# An antibody Fv against a Mesonia DUF7793 protein

An asparagine at the start of a short helix is the most distinctive residue of this site on the target, a DUF7793 domain-containing protein from Mesonia. Both antibody chains hydrogen-bond to it, and a loop and a strand lie nearby. Every structure here is a prediction, and every outcome is inferred from those structures without measurement.

Target: MINYIRTDYAEIYLENGILFFNYFNIPNFDLKAAKKIVDDRISLQKEKAYPILCDMSAINYPDIEARKYLAFEGSLLIKAVAYIVAMDIPNHLLDFFIEVNPPRVPTKIFYQREKAIEYLQHYK

Starting Fv: VH: EVQLQQSGAELVRPGALVKLSCKASGFTIIDYQMHWVKQRPEQGLEWIGRIITSLEFEIYDPKFQGKASITADTSSNTAYLQLSSLTSEDTAVYYCARSYGPFGSSGMAYWGQGTSVTVSS VL: DIQMTQSPASLSVSVGETVTITCRASENINGYLAWYQQKQGKSPQLLVYAASNLVDGVPSRFSGSGSGTQYSLKINSLQSEDFGNYYCQHSYSINQYTFGGGTKLEIK

Computed backbone of the complex, before any changes:
Amino acid sequence: MINYIRTDYAEIYLENGILFFNYFNIPNFDLKAAKKIVDDRISLQKEKAYPILCDMSAINYPDIEARKYLAFEGSLLIKAVAYIVAMDIPNHLLDFFIEVNPPRVPTKIFYQREKAIEYLQHYK
Amino acid sequence: EVQLQQSGAELVRPGALVKLSCKASGFTIIDYQMHWVKQRPEQGLEWIGRIITSLEFEIYDPKFQGKASITADTSSNTAYLQLSSLTSEDTAVYYCARSYGPFGSSGMAYWGQGTSVTVSS
Amino acid sequence: DIQMTQSPASLSVSVGETVTITCRASENINGYLAWYQQKQGKSPQLLVYAASNLVDGVPSRFSGSGSGTQYSLKINSLQSEDFGNYYCQHSYSINQYTFGGGTKLEIK
């Protein structure tokens, strides 16, 4: 299972040419957590870029230093991103998406996982 | 100077479809969120939905799901509201509005002049 | 759904008086509240966002406060141009930007 990482912060795995990234509830989402999350993803990717399916439904709002870090370092080795959100999430979580989503890569937001996977097929 | 210029008044029959426009000047709509708001005299203000233009992501109040369709054309710097299957309940003034900053929590800072839609049988 | 209860529905006051308009949310909205002014025959205008942030160009006699489920707009030393309608609005949920019922502020 070299293609799978699970920590207190997230579950990250490769399946069928797509990187799956599931955030957990992170009570104190600080710079240390952000660095660990990015390092784990990059380590699993082994210098290869992937389309990423990112489930944000459980995430807490990161502090400002974590958000700055994710906005820059968090975009490395990404071909495209599909975010999964719940219909009724708090607006500050959507503001976080806007803040950390660099315009350099194709990005879409979905309510349904199957639609997100379908979108990402174009970027394998 | 930030301005939102809305299309002219509409008089339409029940069951019809109408498409309202909101042309922006003084800013680029791709950098902001564009909202639509309905106002009937006795009902106050009702939020219809918004588009996050940079993400091409539309969000609607559940009451307007299936009724309203919000789009944007960045090349013409214009947002649109389409209302389908019109009834007398759709008779109102419709405003477009731009967010204060790029985020949804910042409120709706700049408003168009409103477009009156009258649905008469 | 988060419901917004705005009070009072109307006020009749004189120039120079101080007024407070309140807005109650049915659930905690964590300061995600805006205040708007709408003068007769005009579009709404944003006064306050995020409960207490005054929009540039809005006179300092306006102030917003509150947290949780309870919010207020205070207008010190009313001017003749302040009469009209006032609305609160939450923006806590991505798909519900619910307005309060409004407050009509009239000259006594």
């Amino acid at each position: 299972m070299i293609n799978y990482i699970r920590t207190d912060y997230a579950e990250i795995y490769l399946e069928n040419g797509i990187l799956f990234f599931n955030y957990f509830n992170i009570p104190n989402f600080d710079l240390k957590a952000a660095k660990k999350i990015v390092d784990d993803r990059i380590s699993l990717q082994k210098e290869k870029a992937y389309p990423i399916l990112c489930d944000m439904s459980a995430i807490n709002y990161p502090d400002i230093e974590a958000r700055k870090y994710l906005a820059f370092e968090g975009s490395l080795l990404i071909k495209a991103v599909a975010y999964i959100v719940a219909m009724d999430i708090p607006n500050h979580l959507l503001d976080f998406f806007i803040e950390v989503n660099p315009p350099r890569v194709p990005t879409k937001i979905f309510y349904q996982r199957e639609k997100a996977i379908e979108y990402l097929q174009h970027y394998k | 100077e930030v301005q939102l210029q809305q299309s002219g008044a509409e008089l339409v029959r029940p069951g019809a479809l109408v498409k309202l426009s909101c042309k922006a000047s003084g800013f680029t709509i791709i950098d902001y969120q564009m909202h639509w708001v309905k106002q009937r005299p006795e009902q106050g203000l009702e939020w219809i939905g918004r588009i996050i233009t940079s993400l091409e992501f539309e969000i609607y109040d559940p009451k307007f799901q299936g009724k309203a369709s919000i789009t944007a054309d960045t090349s013409s710097n214009t947002a649109y509201l389409q209302l389908s299957s019109l009834t007398s309940e759709d008779t109102a003034v419709y405003y477009c509005a731009r967010s204060y900053g790029p985020f949804g929590s910042s409120g709706m800072a700049y408003w168009g002049q409103g477009t009156s839609v009258t649905v008469s049988s | 759904d988060i419901q917004m209860t705005q009070s009072p529905a109307s006020l009749s006051v004189s120039v120079g008086e101080t007024v407070t308009i309140t807005c109650r949310a049915s659930e905690n909205i964590n300061g995600y509240l805006a205040w708007y002014q709408q003068k007769q025959g005009k579009s709404p205008q944003l006064l306050v966002y995020a409960a207490s942030n005054l929009v540039d160009g809005v006179p300092s006699r306006f102030s917003g406060s509150g947290s949780g489920t309870q919010y207020s707009l205070k207008i010190n030393s009313l001017q003749s141009e302040d009469f009209g309608n006032y609305y609160c609005q939450h923006s806590y949920s991505i798909n519900q930007y619910t307005f309060g019922g409004g407050t009509k502020l009239e000259i006594k």

HC and LC denote the heavy and light chains, numbered sequentially along each chain. The asparagine is target N91. Each variant is built on the running best and compared with it.

## CDR-H2 and CDR-L3 beside the helix

HC I59V shortens a CDR-H2 isoleucine that grazes target L94 and Y111. Predicted affinity is essentially unchanged, and the edit is not kept. Valine still brushes Y111, so the lost touch on L94 probably matters little.

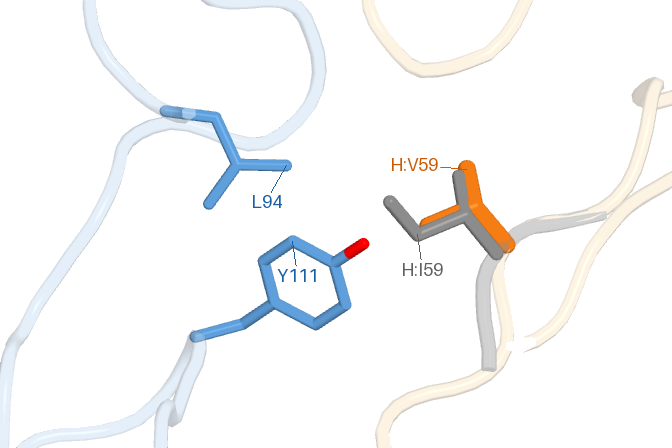
HC I59V with target L94 and Y111; in the close-ups, old side chains are gray, new ones orange and target residues blue. Dashes in these pictures mark polar contacts in a single prediction; the description keeps to bonds found in a majority of the models.

LC S93H replaces a CDR-L3 serine in faint contact with target D88, I89 and N91. The variant is a better predicted binder and becomes the running best. Histidine rests against D88, and its larger polar ring likely covers loop surface that serine can hardly reach.

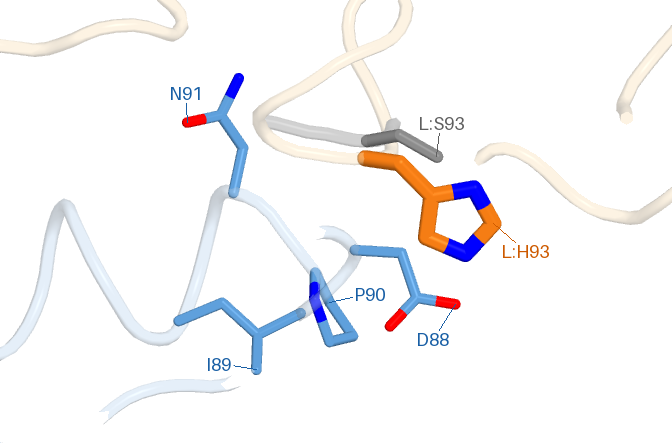
LC S93H with target D88, I89, P90 and N91.

## The heavy chain along the helix

HC R50P/F103I changes a CDR-H2 arginine that hydrogen-bonds to target N91 and a CDR-H3 phenylalanine lying across target D95, I98 and E99. The pair is far less likely to bind, by the model, and is dropped. No reliable complex emerges. Proline cannot supply arginine's hydrogen bond and may distort the backbone, but the two edits' effects cannot be separated.

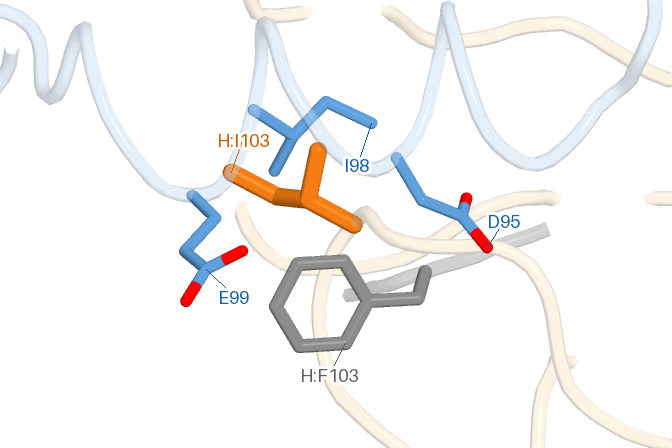
HC F103I laid onto the earlier design's pose, with target D95, I98 and E99.

HC P102K swaps a CDR-H3 proline that skims target I98 for lysine. Predicted binding holds steady, and the running best stands. Lysine makes the same marginal contact, suggesting that this position contributes little directly.

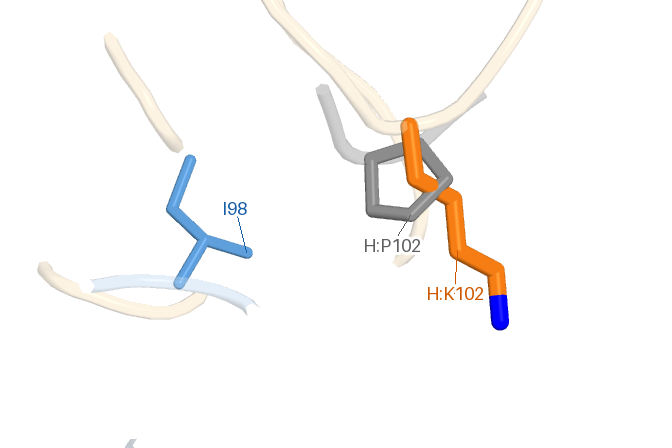
HC P102K with target I98.

HC I59W puts tryptophan in place of the isoleucine near target L94 and Y111. This is predicted to destabilize the complex severely, and it is discarded. The model cannot place the antibody with confidence. Since valine is tolerated, the likeliest explanation is too little room for an indole ring.

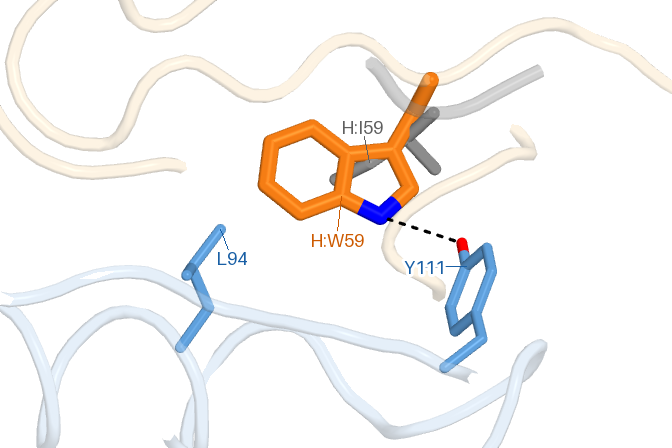
HC I59W with target L94 and Y111.

HC P102K/F103D changes both the proline near target I98 and the phenylalanine over target D95, I98 and E99. Predicted affinity increases, and both edits enter the running best. HC K102 has no persistent target contact, while HC D103 sits against target D95 despite their like charges. HC L55 gains contact with target I98, and HC S105 loses a hydrogen bond to D95. P102K alone is neutral, which points to F103D or the combination. The contacts do not readily explain the gain.

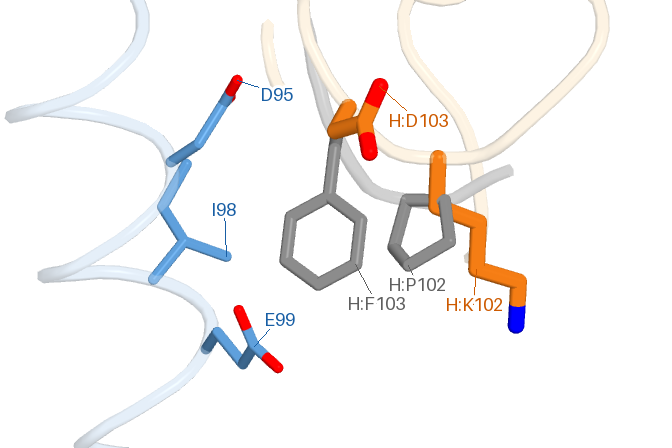
HC P102K/F103D with target D95, I98 and E99.

## Around N91 and the neighboring strand

HC I59V/LC I94R pairs the earlier valine edit, near target L94 and Y111, with a change in CDR-L3. LC I94 nestles among target M87, D88, I89, N91 and L94, and forms a backbone-to-backbone hydrogen bond with I89. The variant is a much poorer predicted binder and is set aside. Its binding mode is unresolved. I59V is neutral on the starting design, so suspicion falls on arginine, a long, charged side chain in largely nonpolar surroundings.

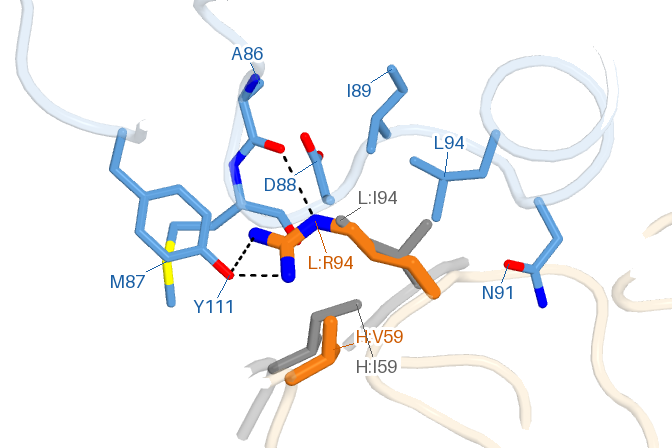
HC I59V/LC I94R with target A86, M87, D88, I89, N91, L94 and Y111.

LC Y97L removes a CDR-L3 tyrosine that hydrogen-bonds to target N91. The model finds the variant about as likely to bind, and tyrosine stays. Leucine only grazes N91, and LC Y32 also loses contact with that residue. The remaining hydrogen bonds to N91 may be enough to hold it.

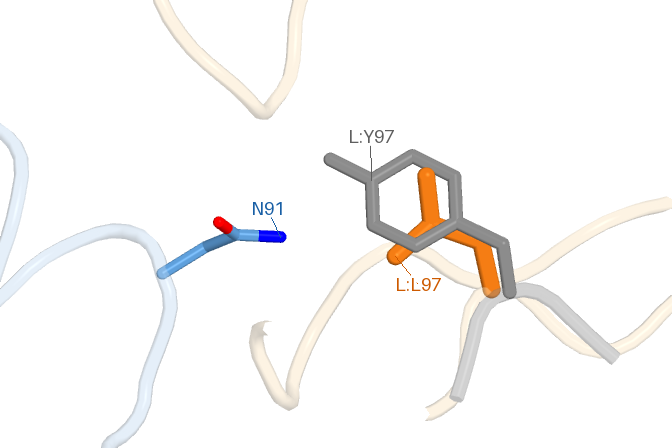
LC Y97L with target N91.

HC F57L alters a CDR-H2 phenylalanine resting on target I109 and Y111. The edit is predicted to diminish binding and is not carried forward. Leucine reaches the same residues, and HC E56 gains contact with target K108. A broad aromatic face probably fits this hydrophobic patch better than a smaller, branched side chain.

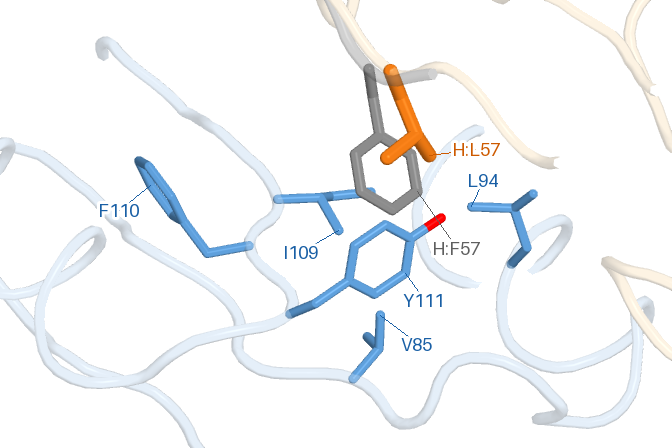
HC F57L with target V85, L94, I109, F110 and Y111.

LC Y32L replaces a CDR-L1 tyrosine that leans on target N91 and H92. Predicted affinity hardly moves, leaving the running best in place. Leucine makes no lasting target contact, while LC Y97 settles against N91, perhaps making up for the loss.

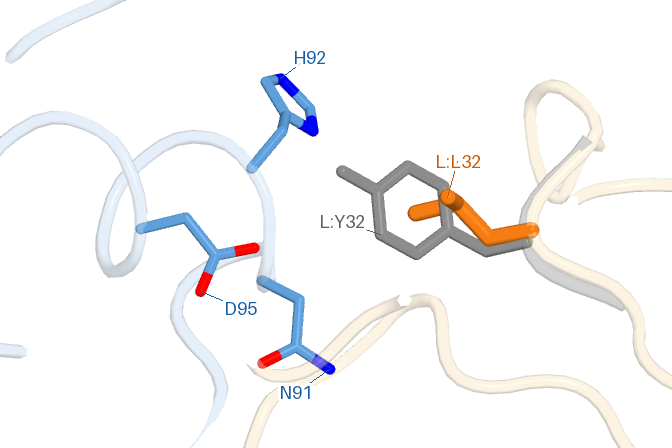
LC Y32L with target N91, H92 and D95.

## CDR-L3 against the target loop

LC I94L/N95Y edits the isoleucine held among target M87, D88, I89, N91 and L94, along with an asparagine that contacts M87 and D88 and hydrogen-bonds to the M87 backbone. Predicted affinity decreases sharply, and neither edit is kept. The model finds no dependable arrangement of the complex. Leucine's different branching or tyrosine's bulk could spoil a close fit, but neither is tested alone.

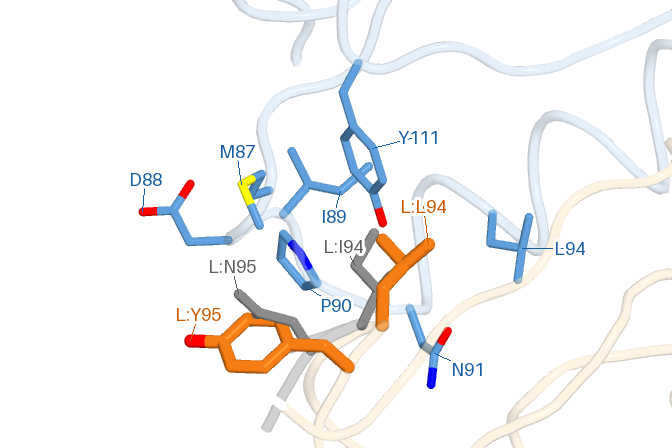
LC I94L/N95Y with target M87, D88, I89, P90, N91, L94 and Y111.

LC S91N enlarges a serine whose backbone hydrogen-bonds to target N91. The variant is an equally good predicted binder, or nearly so, and serine is retained. The bond persists, as expected of an interaction that does not use the binder's side chain.

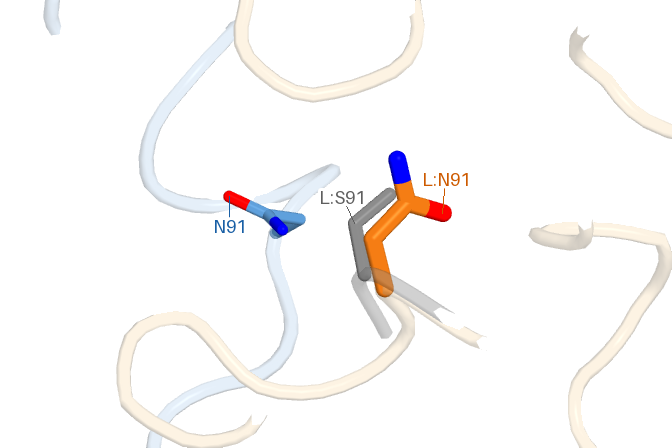
LC S91N with target N91.

LC H93R revisits the histidine, which in the running best lies against target D88 and hydrogen-bonds to its backbone. The complex is predicted to be about as stable, so histidine remains. Arginine preserves both interactions, and LC Y97 gains contact with target N91. No salt bridge appears, suggesting that reach and hydrogen bonding matter more here than charge.

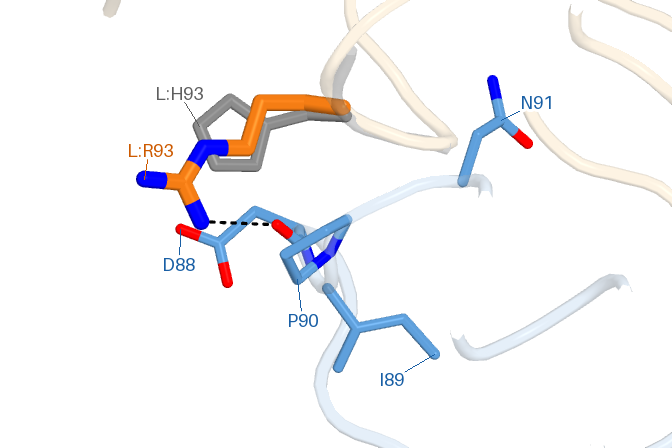
LC H93R with target D88, I89, P90 and N91.

LC I94V trims one carbon from the isoleucine that touches target M87, D88, I89, N91 and L94. The variant is less likely to bind, by the model, and is dropped. Valine keeps the backbone bond to I89 and the other contacts but loses M87. Isoleucine's extra length probably completes the fit.

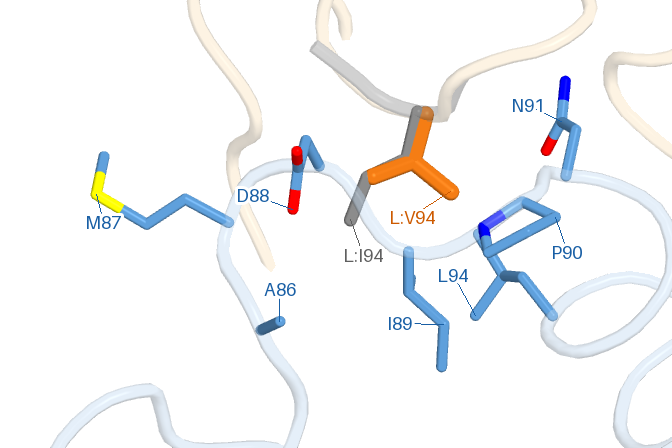
LC I94V with target A86, M87, D88, I89, P90, N91 and L94.

## CDR-H2 between helix and strand

HC L55Y replaces a leucine that contacts target I98 and I109. The edit is predicted to boost binding, and this variant becomes the running best. Tyrosine keeps those contacts, extends to target T107 and hydrogen-bonds to the I98 backbone. Its ring likely spans helix and strand more fully, while its hydroxyl can satisfy an exposed backbone carbonyl.

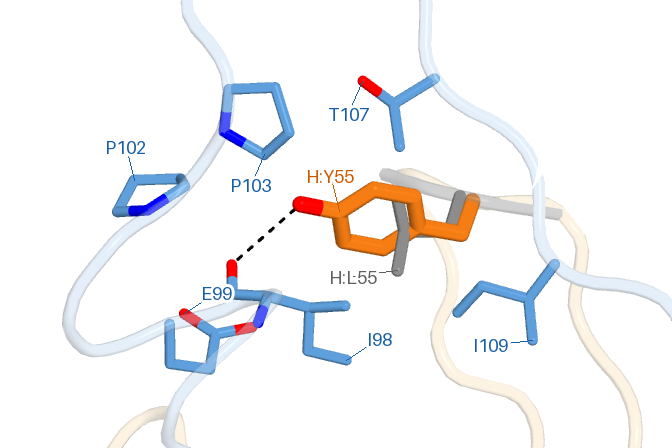
HC L55Y with target I98, E99, P102, P103, T107 and I109.

## What the target wants

The best design overall carries HC L55Y/P102K/F103D and LC S93H. It is a far better predicted binder than the starting Fv, and its interface is modelled with confidence.

Final Fv: VH: EVQLQQSGAELVRPGALVKLSCKASGFTIIDYQMHWVKQRPEQGLEWIGRIITSYEFEIYDPKFQGKASITADTSSNTAYLQLSSLTSEDTAVYYCARSYGKDGSSGMAYWGQGTSVTVSS VL: DIQMTQSPASLSVSVGETVTITCRASENINGYLAWYQQKQGKSPQLLVYAASNLVDGVPSRFSGSGSGTQYSLKINSLQSEDFGNYYCQHSYHINQYTFGGGTKLEIK

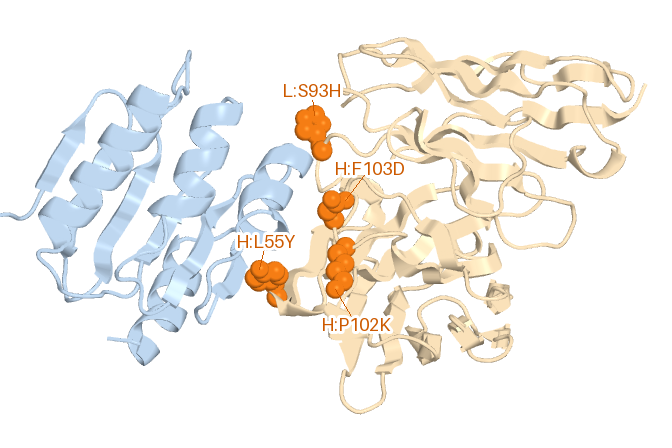
The final complex, with the target pale blue, the binder pale orange and side chains that differ from the start shown as orange spheres.

At the target loop leading into N91, the predictions favor a close-fitting CDR-L3: histidine or arginine at LC 93 against target D88, isoleucine at LC 94, and the original LC N95 bonding to the target M87 backbone. Target N91 is held by HC R50, LC Y97 and the backbones of LC S91 and Y92. LC Y97 and Y32 each tolerate leucine.

Toward the strand, the predictions favor aromatics: tyrosine at HC 55 across target I98, T107 and I109, and phenylalanine at HC 57 over target I109 and Y111. In the final model, HC E56 also forms a salt bridge with target K108, and the HC E58 backbone bonds to Y111. At target D95, the HC G104 backbone supplies a hydrogen bond. The neighboring HC K102/D103 pair is favored, though for unclear reasons.

The predictions argue against tryptophan at HC 59, leucine at HC 57, and valine or probably arginine at LC 94. They also disfavor HC R50P/F103I and LC I94L/N95Y, each judged only as a pair.